# A helical minibinder against an actinomycete histidine triad protein

The target, a histidine triad nucleotide-binding protein from Actinomycetes: MTPGGRVRLHRRRRRRHLRVAPVPYDPCYPNTGGTVSADADCLFCKIAGGQIPADVVRESEHTLAFRDISPQAPTHVLVIPREHHRDVASLAAAAPGTLAELVREAAAVAAGEGIEAYRLVFNTGSEAGQSVFHVHGHVLGGRAMTWPPG

The starting design, a 68-residue minibinder: RSSSSDDDREIYRMLLRLYDRIMRGDEDSEEDEEEYMRIAREIREKGISSDIQFFFNAIMKLFRRRRQ

The two are predicted to dock like this:
Amino acid sequence: MTPGGRVRLHRRRRRRHLRVAPVPYDPCYPNTGGTVSADADCLFCKIAGGQIPADVVRESEHTLAFRDISPQAPTHVLVIPREHHRDVASLAAAAPGTLAELVREAAAVAAGEGIEAYRLVFNTGSEAGQSVFHVHGHVLGGRAMTWPPG
Amino acid sequence: RSSSSDDDREIYRMLLRLYDRIMRGDEDSEEDEEEYMRIAREIREKGISSDIQFFFNAIMKLFRRRRQ
Repeated sequence: MTPGGRVRLHRRRRRRHLRVAPVPYDPCYPNTGGTVSADADCLFCKIAGGQIPADVVRESEHTLAFRDISPQAPTHVLVIPREHHRDVASLAAAAPGTLAELVREAAAVAAGEGIEAYRLVFNTGSEAGQSVFHVHGHVLGGRAMTWPPG
Repeated sequence: RSSSSDDDREIYRMLLRLYDRIMRGDEDSEEDEEEYMRIAREIREKGISSDIQFFFNAIMKLFRRRRQ
């Protein structure tokens, strides 16, 4: 006789409907785990792939430089890696040669603009003003740059 | 947690959805314009990130180029 037999059914998890989003994956905002794709739903990847037009000022093997549409200085150019990397530290770890290329391209942008003094700014994290998690360096110049920087 | 960070994420996803609608060739350009204007209003109310401002303006230019 087994009078104490109780079925403990603790695992009544309702399966939610599978959500098929119109945008199946957002590598800029989810916990990505390091997924990198030229077809990712990243707006900078779309610029690098030519799907969103941009005012390109320089191209190199692994980078693209194009004018910011809402410039915050007389010279305001974005330099991005063609491959998707979340932030500059991740780029440095994964592809240090591409980071070096990006910095050289930023200097070439400044030279092409006829400016000797500029800032190269990478915002890292939302509290520092990063809203899109694909590395982009801001080349800012053509006016006096002040302190504090923000 | 920061409300600015959550707001930027929401607006970014709205821009991705608008981009996808434009590129899919949905044939309601007035609905796309209404969505663009709704996003503009959200940006004004919640603040502006330079990243978001850039893509907001870039999508505007793409929207004006007539979808294929």

The site on the target combined a hydrophobic helical patch (Leu43, Phe44, Ile47), strand residues such as Phe66, and loops bearing Asp41, Asp68, Ile69, Ser131, Val132 and His136. All structures and changes in binding described here were computed, and none was measured. Each trial edited the baseline, meaning the best design up to that point.

## The binder's third helix

In trial 1, D51Y+R65A was predicted to impair binding. Neither the starting design nor this variant could be placed reliably on the target, so no contacts explained the difference.

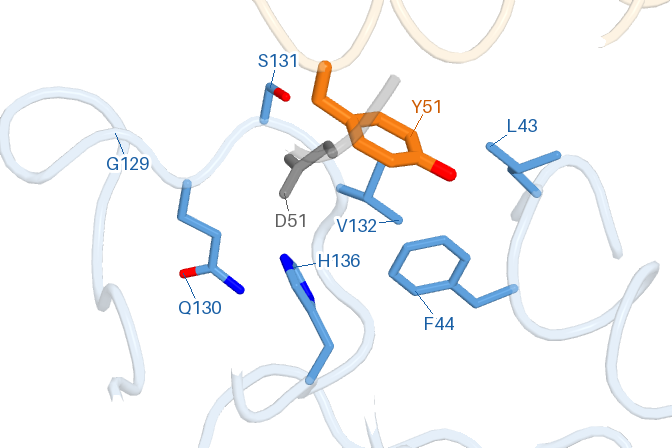
D51Y near the target's Ser131, Val132 and His136, with the old side chain gray, the new one orange and target residues blue. The close-ups each come from a single predicted structure, whose polar contacts are dashed; only those that persist from model to model count as bonds in the text.

Trial 2 made the edit N57F, and computed binding went up. The binder now adopted a well-defined pose, with its Phe57 against the target's Ile69. Replacing a polar amide with an aromatic ring plausibly gave that hydrophobic side chain a suitable partner. This variant became the baseline.

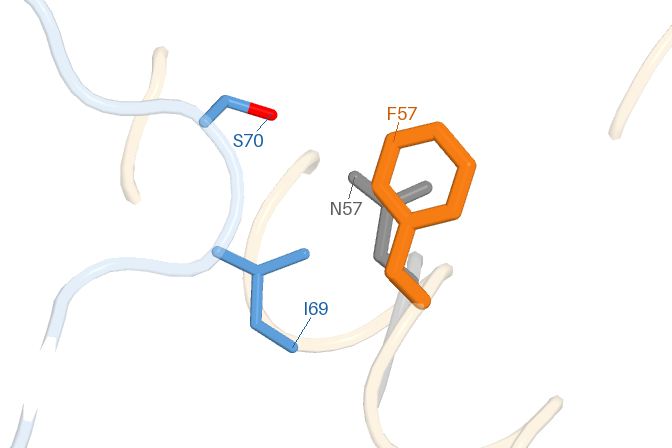
N57F beside the target's Ile69 and Ser70.

With F54M, in trial 3, the modelled interface deteriorated. The binder's Phe54 had nestled among the target's Ile47, Phe66, Asp68, Ile69 and Leu78, whereas the methionine variant had no dependable placement. A flexible chain probably filled this largely hydrophobic pocket less well than a rigid ring.

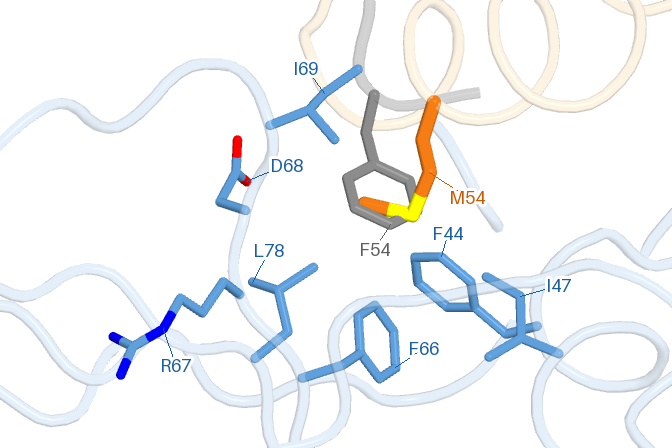
F54M among the target's Ile47, Phe66, Ile69 and Leu78.

## The first helix and the target's Asp41–Leu43 segment

Y12K+L16M, in trial 4, was predicted to diminish binding sharply. The binder's Tyr12 had touched the target's Cys28, Leu43 and Val132 and hydrogen-bonded to the backbone of Asp41 and Leu43. One turn along the binder's helix, Leu16 had rested on the same Asp41 and Leu43. The variant lacked a reliable pose, perhaps because lysine could not reproduce the ring and its hydroxyl, although the edits were not tested separately.

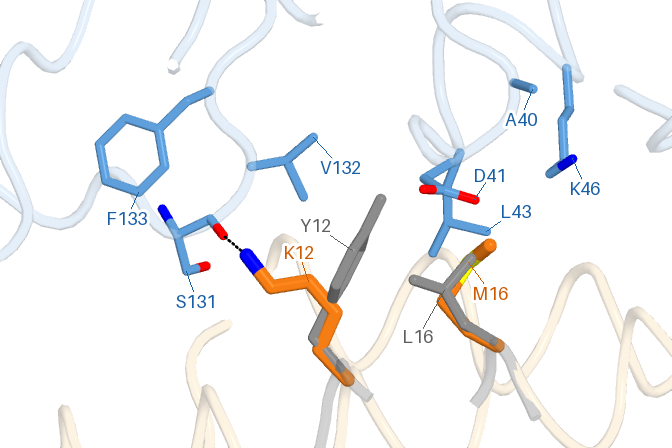
Y12K+L16M near the target's Asp41, Leu43 and Val132.

Trial 5 combined L16F+R65F, and computed binding fell steeply. The binder's Leu16 had fitted against the target's Asp41 and Leu43, while Arg65, on the third helix, only grazed the target's Pro53. With both edits the pose became uncertain. A ring may have been a poor fit at position 16, but either edit could have been responsible.

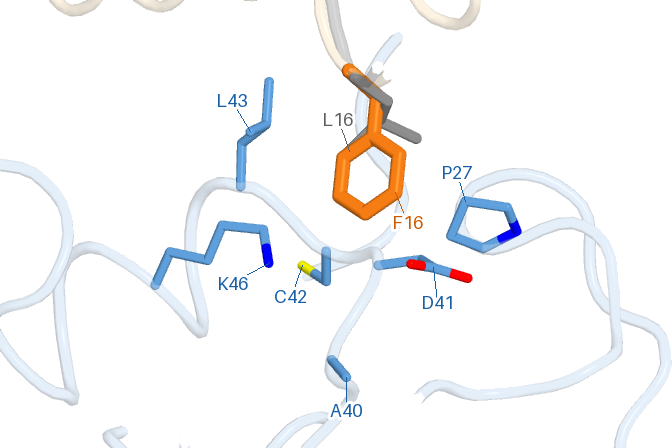
L16F, laid onto the earlier design's pose, near the target's Asp41 and Leu43.

In trial 6, R9P was predicted to impair binding. The binder's Arg9 had formed a salt bridge with the target's Asp26 and leaned on its Tyr29, whereas proline made no lasting contact. Lacking a backbone NH, proline may also have disturbed the first helix.

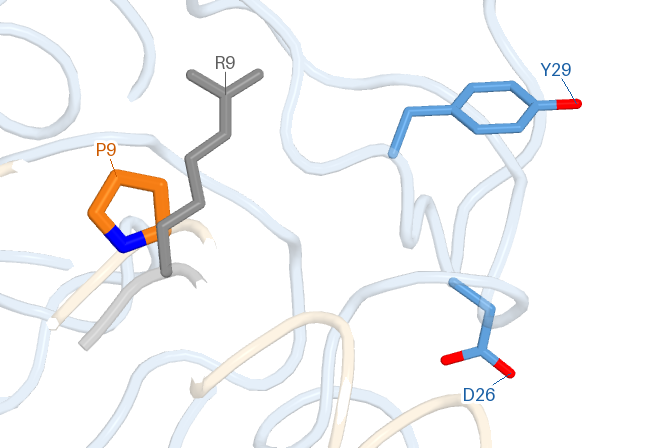
R9P with the target's Asp26 and Tyr29.

## The hydrophobic face around the target's Ile47

The modelled interface deteriorated greatly with F55W in trial 7. The binder's Phe55, on the third helix, had sat against the target's Leu43, Phe44, Ile47 and Val132. No convincing pose remained with tryptophan, which suggested that the space could not accommodate a larger ring system.

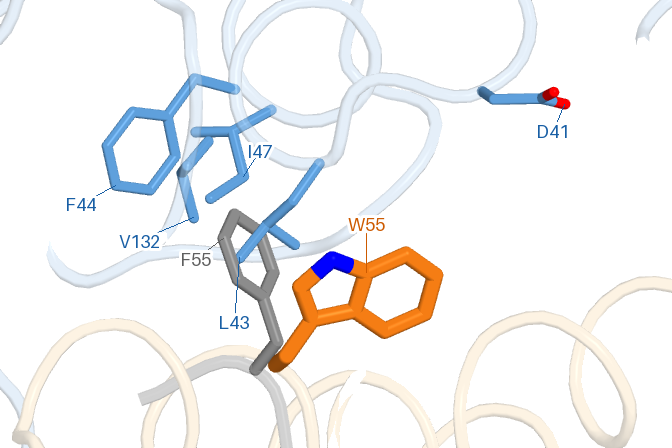
F55W among the target's Leu43, Phe44, Ile47 and Val132.

Trial 8 introduced F54L, and computed binding went down markedly. The binder's Phe54 had reached into the pocket by the target's Ile47, Phe66 and Ile69, but the leucine variant could not be placed with confidence. Since leucine and methionine are both nonpolar, the pocket appeared to need phenylalanine's size or flat shape as well as its hydrophobicity.

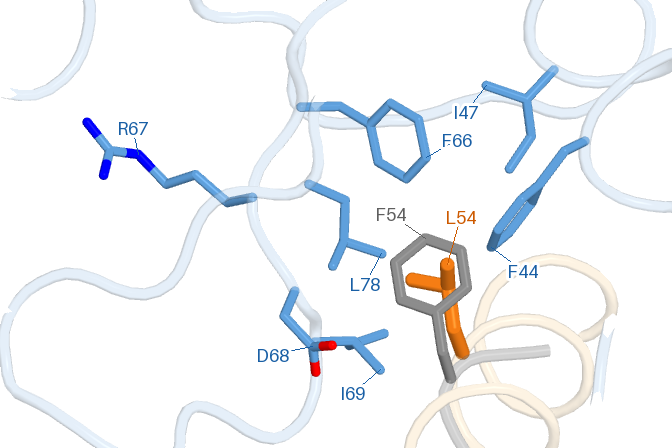
F54L among the target's Ile47, Phe66, Ile69 and Leu78.

R9Q+F54E, in trial 9, was predicted to impair binding severely. The edits removed the binder's salt bridge to the target's Asp26 and its ring in the Phe66 pocket, and the pose was no longer defined. Glutamate would bring a negative charge into nonpolar surroundings near the target's Asp68, a likely penalty that this pair could not isolate.

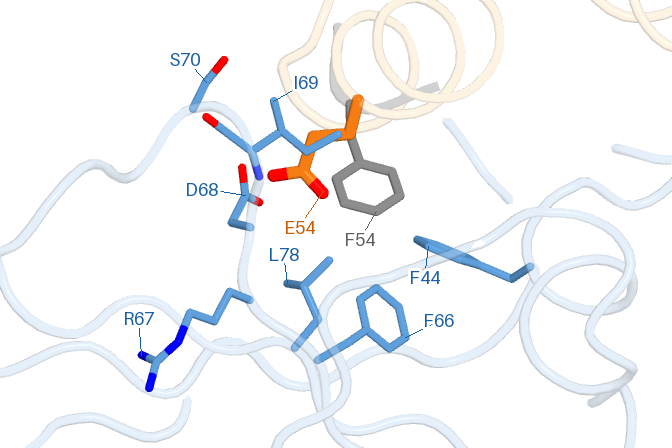
F54E, laid onto the earlier design's pose, near the target's Phe66, Asp68 and Ile69.

## Polar contacts around the target's Asp26, Asp41 and Ser131

In trial 10, R9M+L16K brought a large drop in computed binding. Methionine could not keep the salt bridge from the binder's Arg9 to the target's Asp26, and lysine put a charge where the binder's Leu16 had covered the target's Leu43. No reliable pose emerged, so the target's nearby Asp41 apparently offered too little compensation.

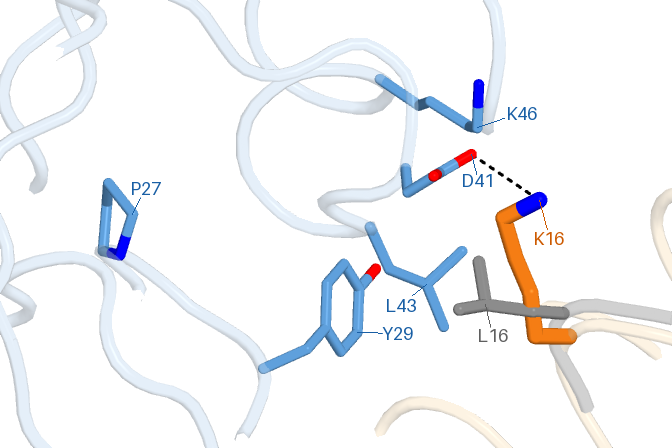
L16K near the target's Asp41, Leu43 and Lys46.

Trial 11, R9S+D51Y, was predicted to diminish binding greatly. The binder's Asp51, on the third helix, had hydrogen-bonded to the target's His136 and to the backbone of its Ser131 and Val132. Tyrosine was probably too bulky for that arrangement, while serine at position 9 gave up the salt bridge. The variant's placement was uncertain, and the two effects could not be separated.

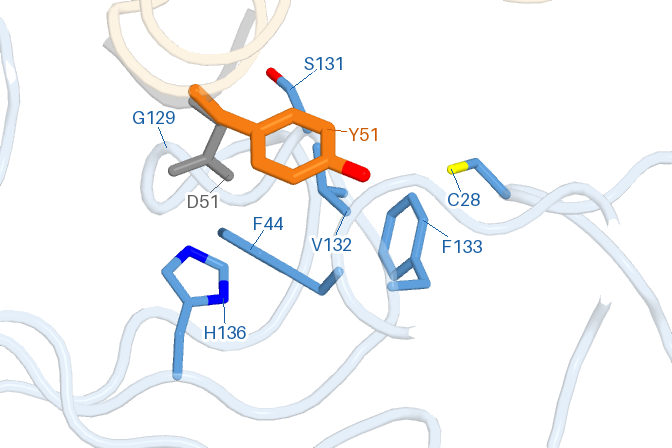
D51Y, laid onto the earlier design's pose, near the target's Ser131, Val132 and His136.

With D8N+R9Q, in trial 12, the modelled interface improved. The binder's Asn8 stayed against the target's Ser131, though without the hydrogen bond that Asp8 had made. The binder's Gln9 left the target's Asp26 and Tyr29 and hydrogen-bonded to the Ser131 backbone instead. The pose shifted, bringing the binder's Asp51 near the like charge of the target's Asp68. The salt bridge was therefore dispensable in this combination, and the new backbone bond may have helped. Both edits entered the baseline.

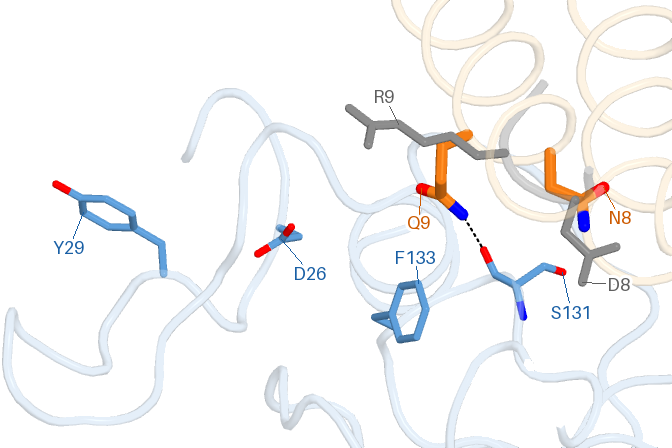
D8N+R9Q with the target's Asp26, Tyr29, Ser131 and Phe133.

## The surface around the target's Phe44

G25W+F54N, in trial 13, sent computed binding far down. Gly25 lay in a binder loop with no persistent target contact, whereas the binder's Phe54 had engaged the target's Ile47, Phe66, Asp68 and Ile69. The loss of a defined pose agreed with the other replacements of that ring, although tryptophan might also have strained the loop.

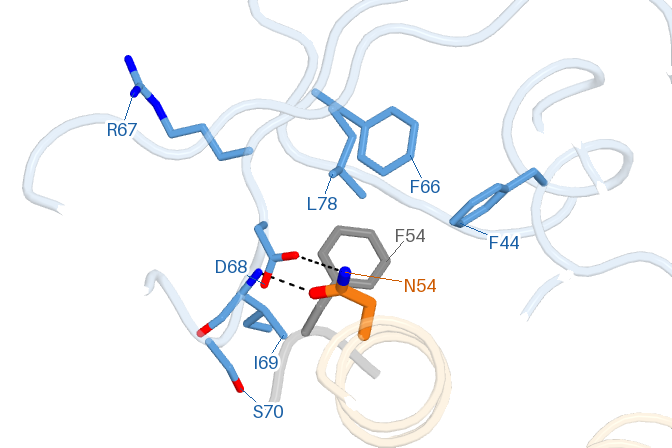
F54N near the target's Phe66, Asp68 and Ile69.

In trial 14, S5A+F55L was predicted to boost binding substantially. The binder's Ala5, like the serine before it, merely brushed the target's Ser126. Its Leu55 kept the contacts with the target's Leu43 and Phe44 but gave up Ile47 and Val132. Meanwhile, the binder's Tyr19 and Ile59 reached the target's Leu43, and Phe54 reached the target's Phe44. A smaller side chain at position 55 may have let its neighbours settle closer, consistent with the tryptophan result, though alanine could have contributed by favoring the first helix. Both edits were carried forward.

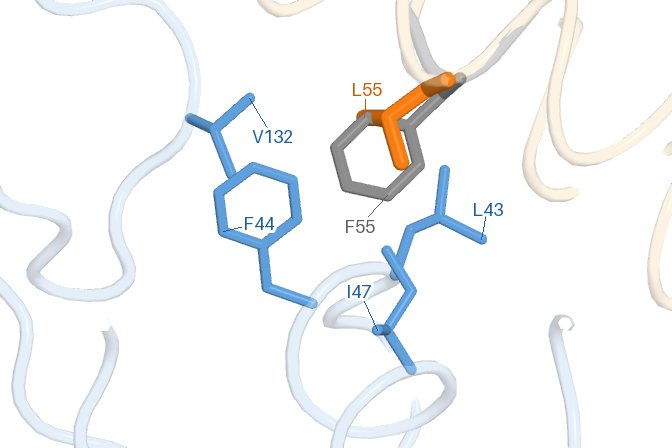
F55L among the target's Leu43, Phe44, Ile47 and Val132.

## The target's His136 and the binder's periphery

The modelled interface deteriorated sharply with D51P+K61R in trial 15. The binder's Pro51 touched the target's Phe44 in place of the hydrogen bond from Asp51 to the target's His136. The binder's Arg61 skimmed the target's Pro53, where lysine had made no stable contact. As the pose shifted, the binder's Asn8, Tyr12 and Leu16 lost contacts with the target's Ser131, Asp41 backbone and Leu43, respectively. New contacts from the binder's Gln9 and Tyr19 evidently did not compensate, and its Asp20 approached the target's similarly charged Asp41.

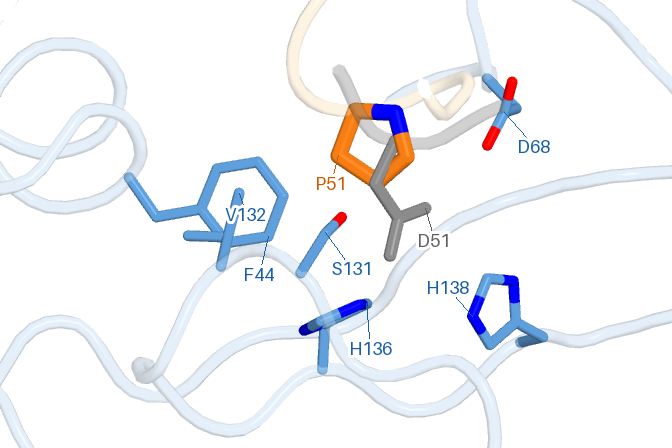
D51P near the target's Phe44, Asp68 and His136.

Trial 16, R17N+D26R, left computed binding essentially unchanged. Neither binder position, one in the first helix and one in a loop, held a steady target contact before or after, which probably explained the tolerance. The baseline was retained.

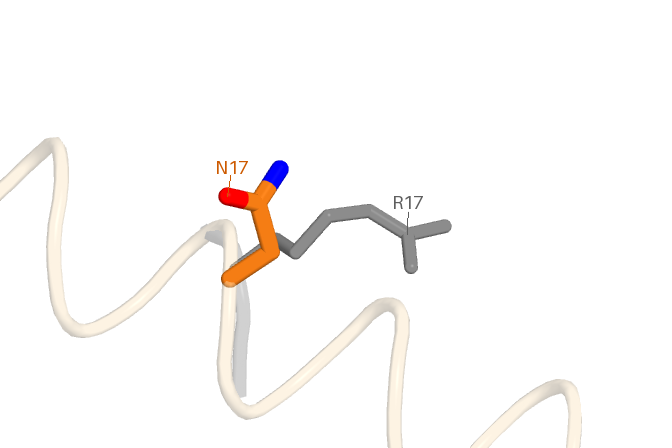
R17N, with no target residue close enough to be drawn.

D51P alone, in trial 17, was predicted to impair binding greatly. Proline again exchanged the bond to the target's His136 for contact with its Phe44, and the shifted binder lost the same first-helix contacts. A salt bridge from the binder's Asp20 to the target's Lys46 and a hydrogen bond from its Ser50 to the target's Asp68 did not offset this. Proline thus sufficed for the decline, probably by removing a polar anchor or distorting the third helix.

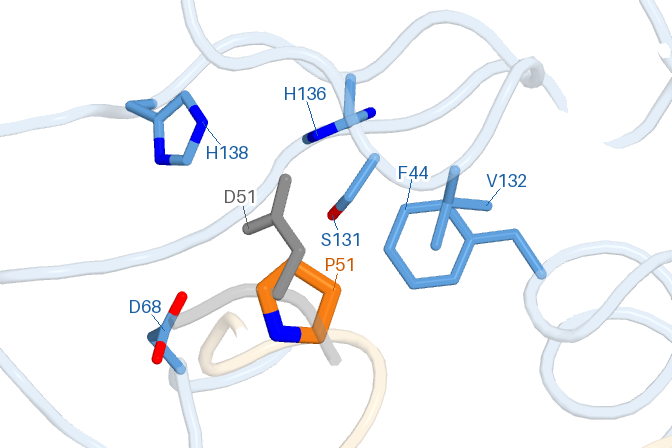
D51P with the target's Phe44, Ser131, Val132 and His136.

## What the target wants from a binder

The best design came from trial 14 and carried S5A+D8N+R9Q+F55L+N57F. It had a confidently modelled interface and was predicted to bind far better than the start.

Its sequence: RSSSADDNQEIYRMLLRLYDRIMRGDEDSEEDEEEYMRIAREIREKGISSDIQFLFFAIMKLFRRRRQ

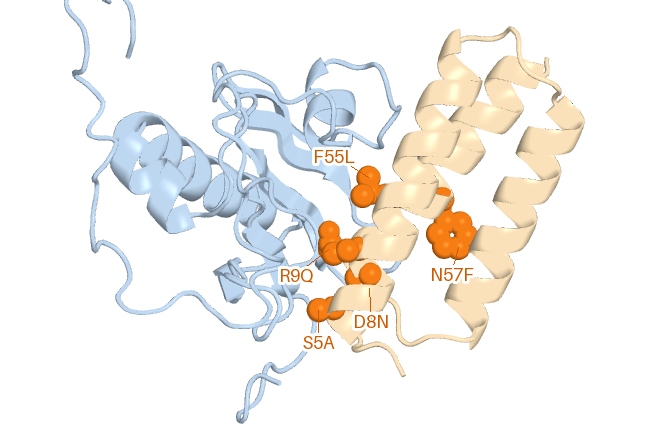
The whole final complex, with the target pale blue, the binder pale orange and side chains that differ from the start as orange spheres.

The predictions favored a closely fitted hydrophobic face on the binder's third helix. This meant phenylalanine at position 54 in the pocket by the target's Phe66, another at 57 against the target's Ile69, and a compact leucine at 55 over the target's Leu43 and Phe44. On the first helix, they favored keeping Tyr12 and Leu16 against the target's Asp41 and Leu43, although these positions and Leu55 were assessed only in paired edits. The binder's Tyr19 and Ile59 added cover over the target's Leu43 but were never varied.

Around this core, the predictions favored polar side chains able to form well-placed hydrogen bonds. The binder's Asp51 bonded to the target's His136 despite the nearby Asp68, and its Gln9, accompanied by Asn8, bonded to the target's Ser131 backbone. They argued against smaller or polar residues at binder position 54, tryptophan at 55, and proline at 9 or 51.